The target is a TrmB family transcriptional regulator from a Thermoplasmata archaeon.

Target sequence: MKRKCCCFTMEEQKSTKTLNRIFLDIFESRVKAKIYLYLLRREHDTSENIITYTGFYPSTVRKALFEMFEQNIVYRKKVKKNSKGNNPYTYYPVSPIKILRKYTKNIESKFNSVINKDGRYIKIKIEMGKGDKA

Starting minibinder sequence: MKRKITLEQLKEFVKEAMENGSNKAEKGEYFMEKVSEYLPGIDASKEDKIELFMKFKSIVELLEFVKDIPVIIEVKES

Predicted structure:
Amino acid sequence: MKRKCCCFTMEEQKSTKTLNRIFLDIFESRVKAKIYLYLLRREHDTSENIITYTGFYPSTVRKALFEMFEQNIVYRKKVKKNSKGNNPYTYYPVSPIKILRKYTKNIESKFNSVINKDGRYIKIKIEMGKGDKA
Amino acid sequence: MKRKITLEQLKEFVKEAMENGSNKAEKGEYFMEKVSEYLPGIDASKEDKIELFMKFKSIVELLEFVKDIPVIIEVKES
Repeated sequence: MKRKCCCFTMEEQKSTKTLNRIFLDIFESRVKAKIYLYLLRREHDTSENIITYTGFYPSTVRKALFEMFEQNIVYRKKVKKNSKGNNPYTYYPVSPIKILRKYTKNIESKFNSVINKDGRYIKIKIEMGKGDKA
Repeated sequence: MKRKITLEQLKEFVKEAMENGSNKAEKGEYFMEKVSEYLPGIDASKEDKIELFMKFKSIVELLEFVKDIPVIIEVKES
């Protein structure tokens, strides 16, 4: 468990811990958060490699991947047929920006449910890729 | 009517709540007090204040990770 600590700077370890906490909060699942962060780092991978490198039980990973696919947290493609005839899925993380947009809609709805009665509401706007200052 | 809470103000509210509350309930109360200066008439339970604080904290932290995204919270009137 400590091999990665030996390879990381203090800032990298702090950032990784922070990201785990963020995605735990968003996905409400430690397993989904760890799988998603694994896929962000690896760009894509098969369920077999996800099992190997996260260390979770195979059934835990496969259940989580199915749910993450249903929730649009990941997408998947079949590996093209080679000589073996097994065509496993490779899984890709949905962009963190799309995850953020979905989560902010949830927050917007909750916030507006507690704002009363004057016809006021909030709108959370997320602007992509420009670096513009709001 | 156009009132805005900017991302930098939201970050500051989260930071102040973390520094001034000793538990989630106190942090939620602090955070929502600061927000209420822009949005009067908030009628939120203690549990809603905690939930909203924790959710906004997660947004602020994720936004710091993805750096290139400007965020604006606008108050709208119908």

All structures and binding effects described here are computed predictions rather than measurements.

In silico, mutating the binder's aspartate 43 to threonine should not alter affinity. This loop residue gives up a backbone hydrogen bond to the target's Val114, and binder Ile42 loses contact with target Phe111, apparently at little cost. The starting design remains the parent, the best design so far, which only an improvement replaces.

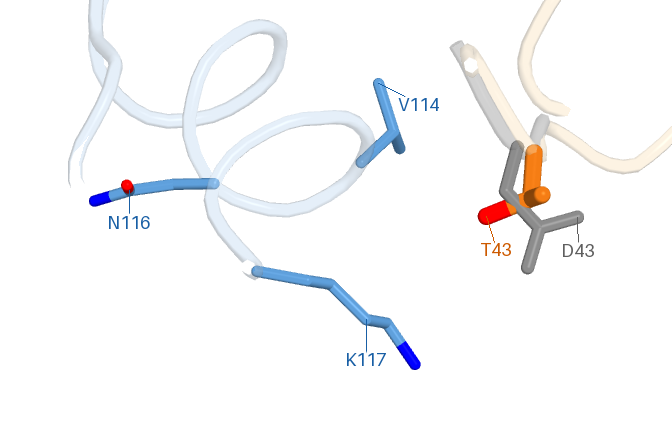
Aspartate 43 to threonine, with the old side chain gray, the new one orange, and target Val114, Asn116 and Lys117 blue. Here and below, any dashes link polar atoms that lie close in one sampled model; some don't hold up in repeat predictions, and the text doesn't count them.

With alanine 44 changed to serine, the predicted interaction keeps the parent's strength. Both small side chains rest against the target's Val114, and the added hydroxyl finds no partner.

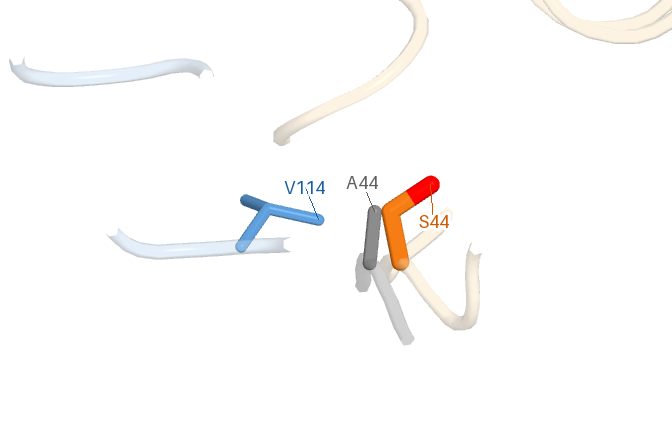
Alanine 44 to serine, beside target Val114.

The proline 70 to serine variant is predicted to be a far stronger binder than the parent. Either residue, in the binder's strand, forms a backbone hydrogen bond with the target's Glu127. Some packing is lost here and elsewhere, but binder Asp68 gains a backbone bond to target Gly129. Proline restricts the backbone and lacks an amide hydrogen, so removing it plausibly lets the two strands pair further. This variant becomes the parent.

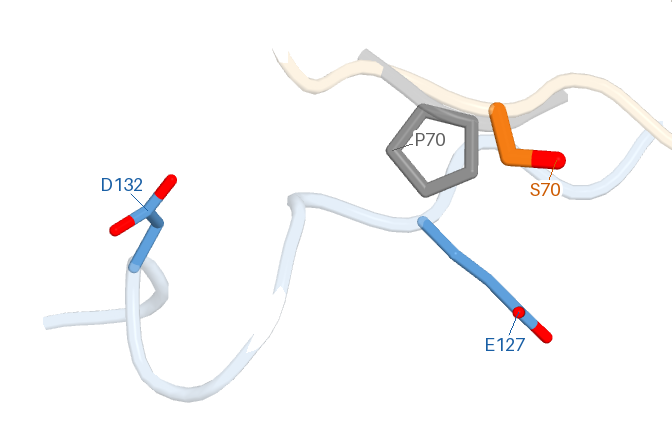
Proline 70 to serine, with target Glu127 and Asp132.

The serine 78 to glutamine variant is expected to engage the target as strongly as its parent. The binder's last residue keeps its backbone bond to target Gly119, trading a second hydrogen bond there for contact with target Tyr121.

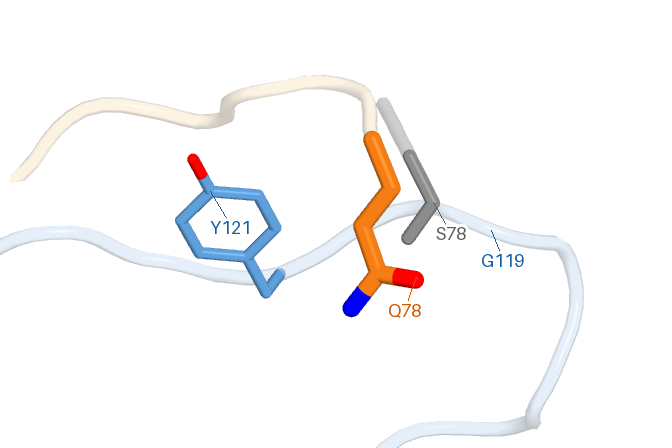
Serine 78 to glutamine, near target Gly119 and Tyr121.

By computation, aspartate 43 to glutamate should leave affinity about the same. The backbone bond to target Val114 survives, and the longer side chain reaches target Asn116 with a hydrogen bond. Such bonds compete with water, which may explain the lack of benefit.

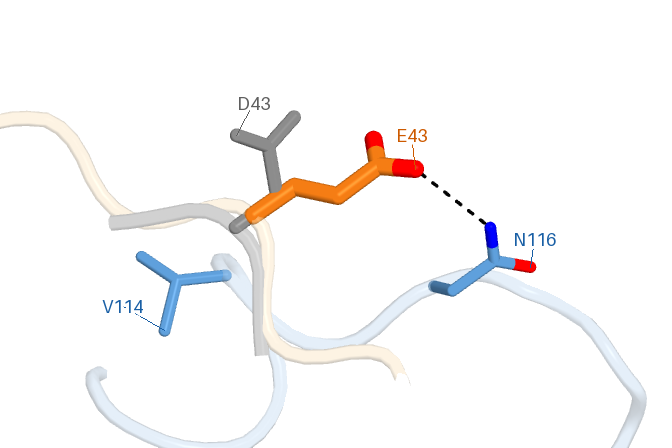
Aspartate 43 to glutamate, with target Val114 and Asn116.

The modelled interaction holds its strength when aspartate 48 becomes asparagine. In the binder's third helix, a salt bridge to target Lys110 gives way to a hydrogen bond while the packing persists, so the charge seems dispensable.

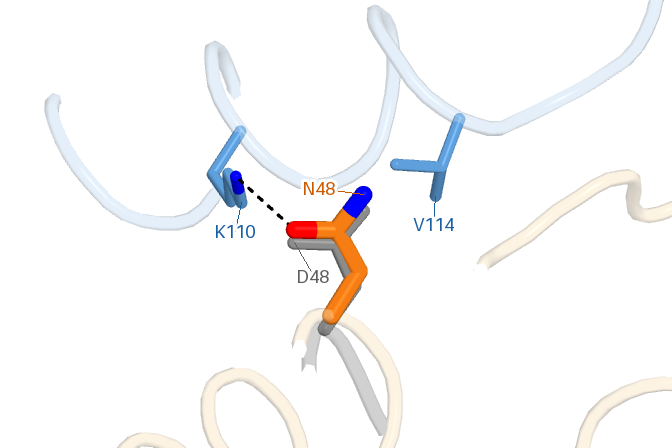
Aspartate 48 to asparagine, beside target Lys110 and Val114.

As a variant of the parent, lysine 76 to tyrosine is predicted to bind equally well. This strand position still contacts target Tyr121 and Lys123. A positive charge near target Lys125 disappears and binder Pro40 gains a hydrogen bond to target Arg120, but neither brings a clear advantage.

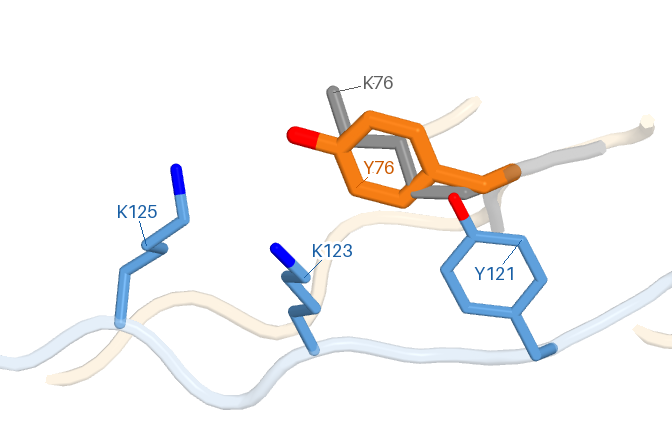
Lysine 76 to tyrosine, with target Tyr121, Lys123 and Lys125.

The serine 58 to leucine variant engages the target about as strongly as the parent in the prediction. Serine, in the third helix, hydrogen-bonds to target Asp25, whereas leucine lies against the target's Ile22, Asp25, Ile26 and Tyr103. The added packing may just offset the lost bond.

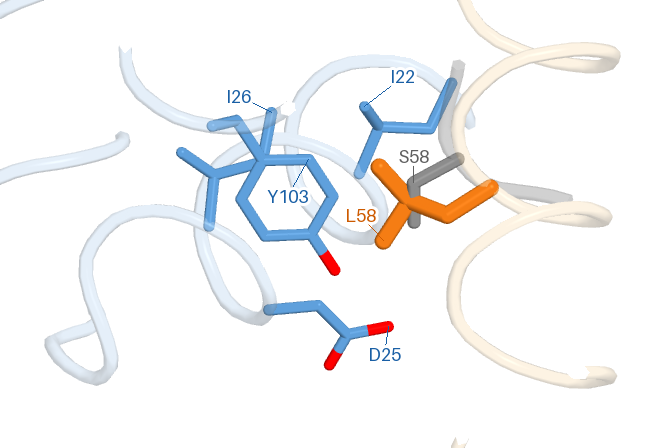
Serine 58 to leucine, among target Ile22, Asp25, Ile26 and Tyr103.

In silico, lysine 55 to tyrosine should lower affinity. Both residues touch target Tyr103 and Ile107 from the third helix, but binder Gly41 loses its backbone bond to target Asn116. A rigid ring may fit less easily than a flexible chain and shift the binder. The parent keeps Lys55.

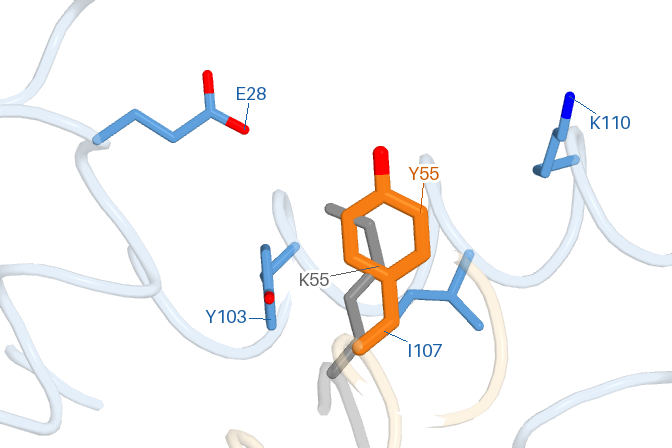
Lysine 55 to tyrosine, with target Glu28, Tyr103, Ile107 and Lys110.

The computed interaction of the serine 78 to lysine variant matches the parent's in strength. Like glutamine, lysine exchanges a hydrogen bond to target Gly119 for contact with target Tyr121, leaving the backbone pairing intact.

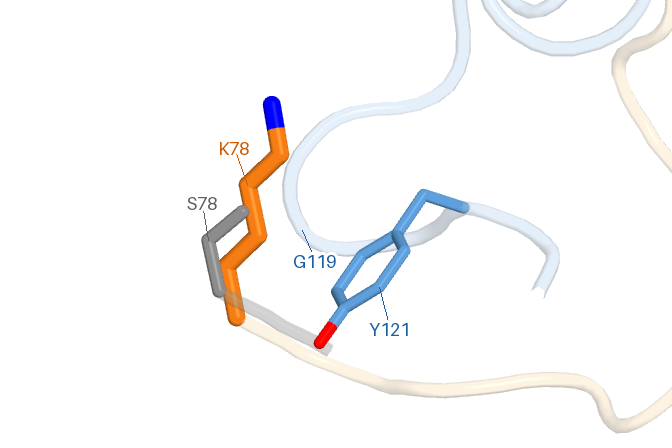
Serine 78 to lysine, near target Gly119 and Tyr121.

Changing serine 58 to threonine gives a stronger predicted binder. Threonine retains the hydrogen bond to target Asp25 and, with its extra methyl group, also meets target Ile26 and Tyr103. Adding packing while keeping the hydroxyl may be what separates it from leucine. Thr58 joins Ser70 in the parent.

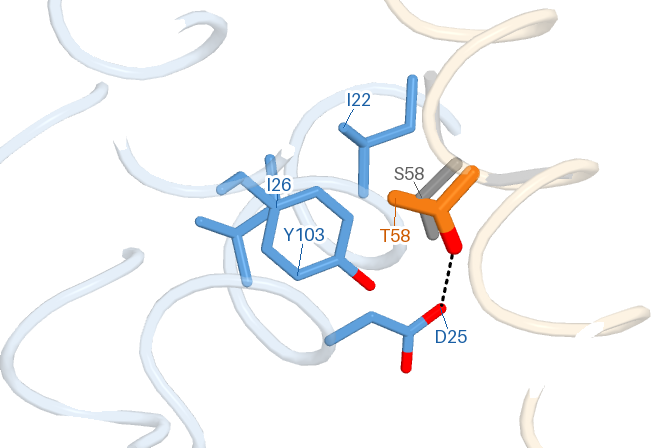
Serine 58 to threonine, among target Ile22, Asp25, Ile26 and Tyr103.

On this new parent, the serine 78 to glutamine variant is expected to engage the target with unchanged strength. It again swaps a hydrogen bond to target Gly119 for contact with target Tyr121, while binder Phe65 regains a contact with target Ser15 that the previous trial removed.

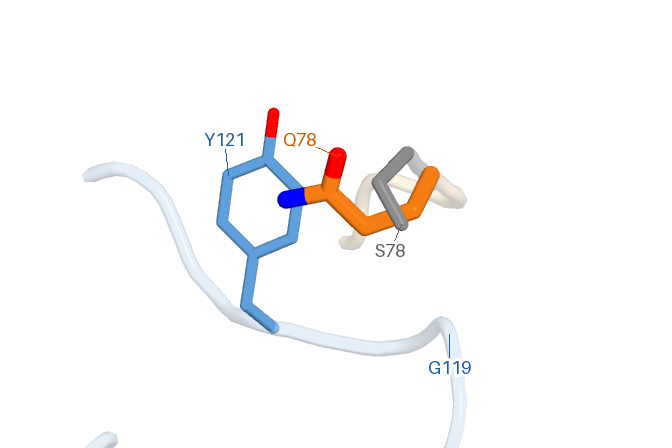
Serine 78 to glutamine, with target Gly119 and Tyr121.

By computation, valine 71 to alanine should reduce affinity. This strand residue only grazes the target's Ile124, Lys125 and Ile126, so its contacts do not explain the loss. Branched valine favors strands more than alanine does and may help hold the binder's shape. The parent keeps Val71.

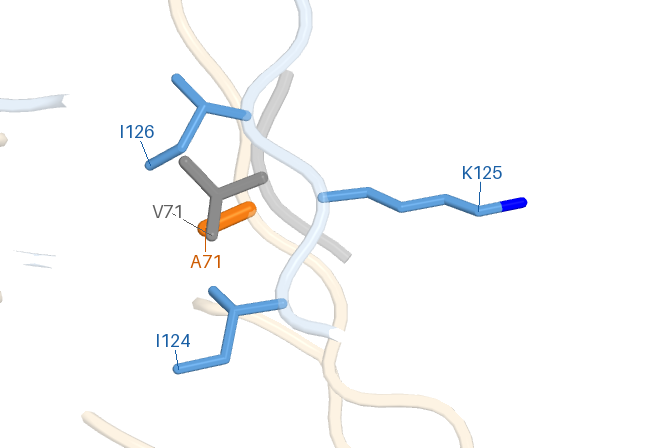
Valine 71 to alanine, beside target Ile124, Lys125 and Ile126.

With leucine 62 mutated to phenylalanine, the modelled interaction keeps its strength. From the third helix, the ring retains leucine's contacts with target Ile22, Phe23 and Leu100 and adds Pro96. Leucine may already fill this hydrophobic patch adequately.

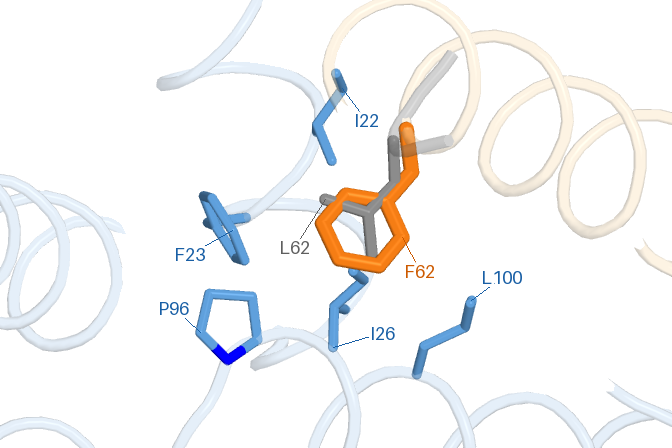
Leucine 62 to phenylalanine, among target Ile22, Phe23, Ile26, Pro96 and Leu100.

Tried again with Thr58 in place, lysine 76 to tyrosine yields an equally effective binder in the prediction. Contacts with target Tyr121 and Lys123 persist, and gains elsewhere, including a hydrogen bond from binder Lys55 to target Asn106, make no clear difference.

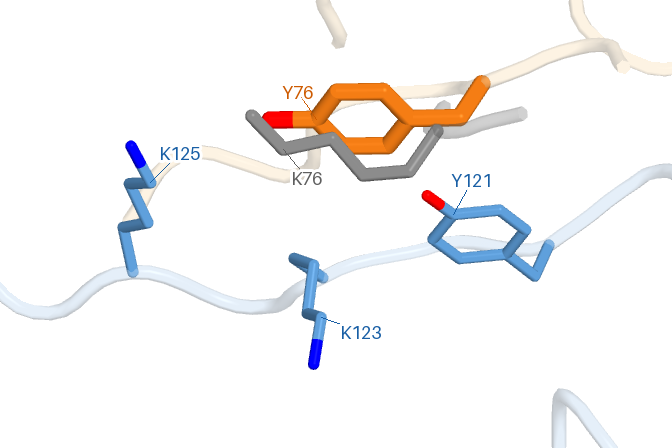
Lysine 76 to tyrosine, near target Tyr121, Lys123 and Lys125.

The leucine 52 to isoleucine variant is predicted to hold the target as firmly as the parent does. This third-helix residue loses touch with target Lys110 but stays against target Phe111, perhaps the more useful hydrophobic partner.

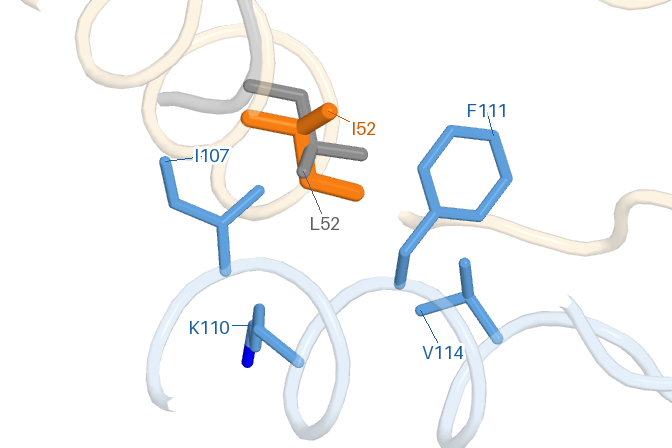
Leucine 52 to isoleucine, with target Ile107, Lys110, Phe111 and Val114.

In silico, aspartate 68 to asparagine should have little effect on affinity. The loop residue no longer packs against target Gly129, but keeps the backbone hydrogen bond to it, which needs no side-chain charge.

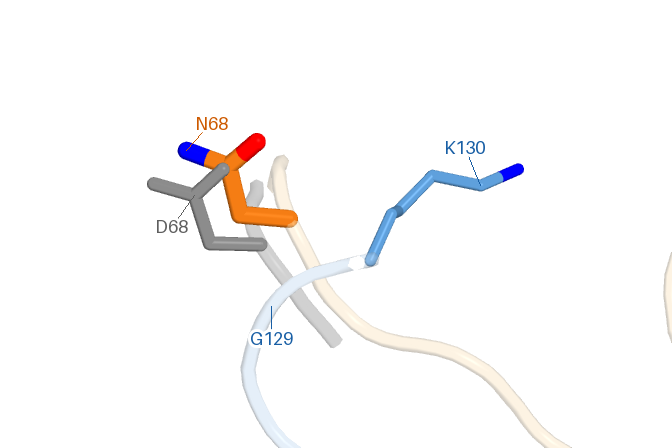
Aspartate 68 to asparagine, beside target Gly129 and Lys130.

When valine 66 becomes methionine, the predicted interaction gains strength over the parent. Valine, in the loop before the binder's strand, scarcely reaches target Pro96, while the longer, flexible methionine settles against the target's Phe8, Pro96 and Leu100. Binder Phe65 also gains contacts with target Phe8 and Ser15 and a backbone bond to target Thr9. Together these probably outweigh the loss of the hydrogen bond between binder Thr58 and target Asp25. The mutation is kept.

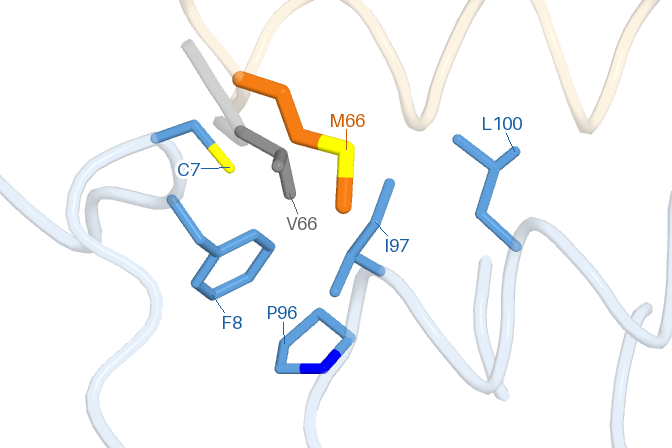
Valine 66 to methionine, among target Cys7, Phe8, Pro96, Ile97 and Leu100.

The best design combines proline 70 to serine, serine 58 to threonine and valine 66 to methionine, and is predicted to bind far more strongly than the start.

Final sequence: MKRKITLEQLKEFVKEAMENGSNKAEKGEYFMEKVSEYLPGIDASKEDKIELFMKFKTIVELLEFMKDISVIIEVKES

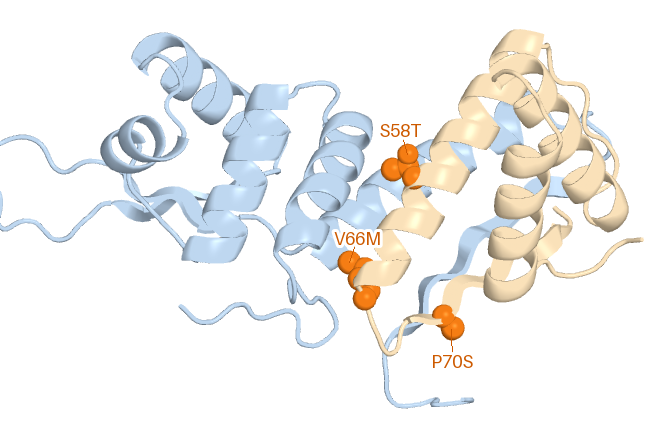
The final complex, with the target pale blue, the binder pale orange and the side chains that differ from the start as orange spheres.

The predictions favor a binder that pairs its backbone with the target from Gly119 to Gly129, using binder positions 68, 70, 72, 74, 76 and 78. Serine in place of proline at 70 gives the largest gain, and valine is preferred to alanine at 71. The side chains tried at 68, 76 and 78 matter little.

They also favor hydrophobic cover for the target's helices. Binder Met32, Val35, Leu39, Leu52 and Phe56 gather around target Phe111, while binder Ile59 and Leu62 meet target Leu100, though of these only 52 and 62 are varied in the trials. Position 66 benefits from a long hydrophobic side chain, and at 58 small, branched threonine does better than serine or leucine. Binder Asp48 and Glu51 form salt bridges with target Lys110, although a neutral amide serves as well at 48, and the changes tried at 43 and 44 offer no gain. The choices to avoid, on these predictions, are proline at 70, alanine at 71 and tyrosine in place of the flexible lysine at 55.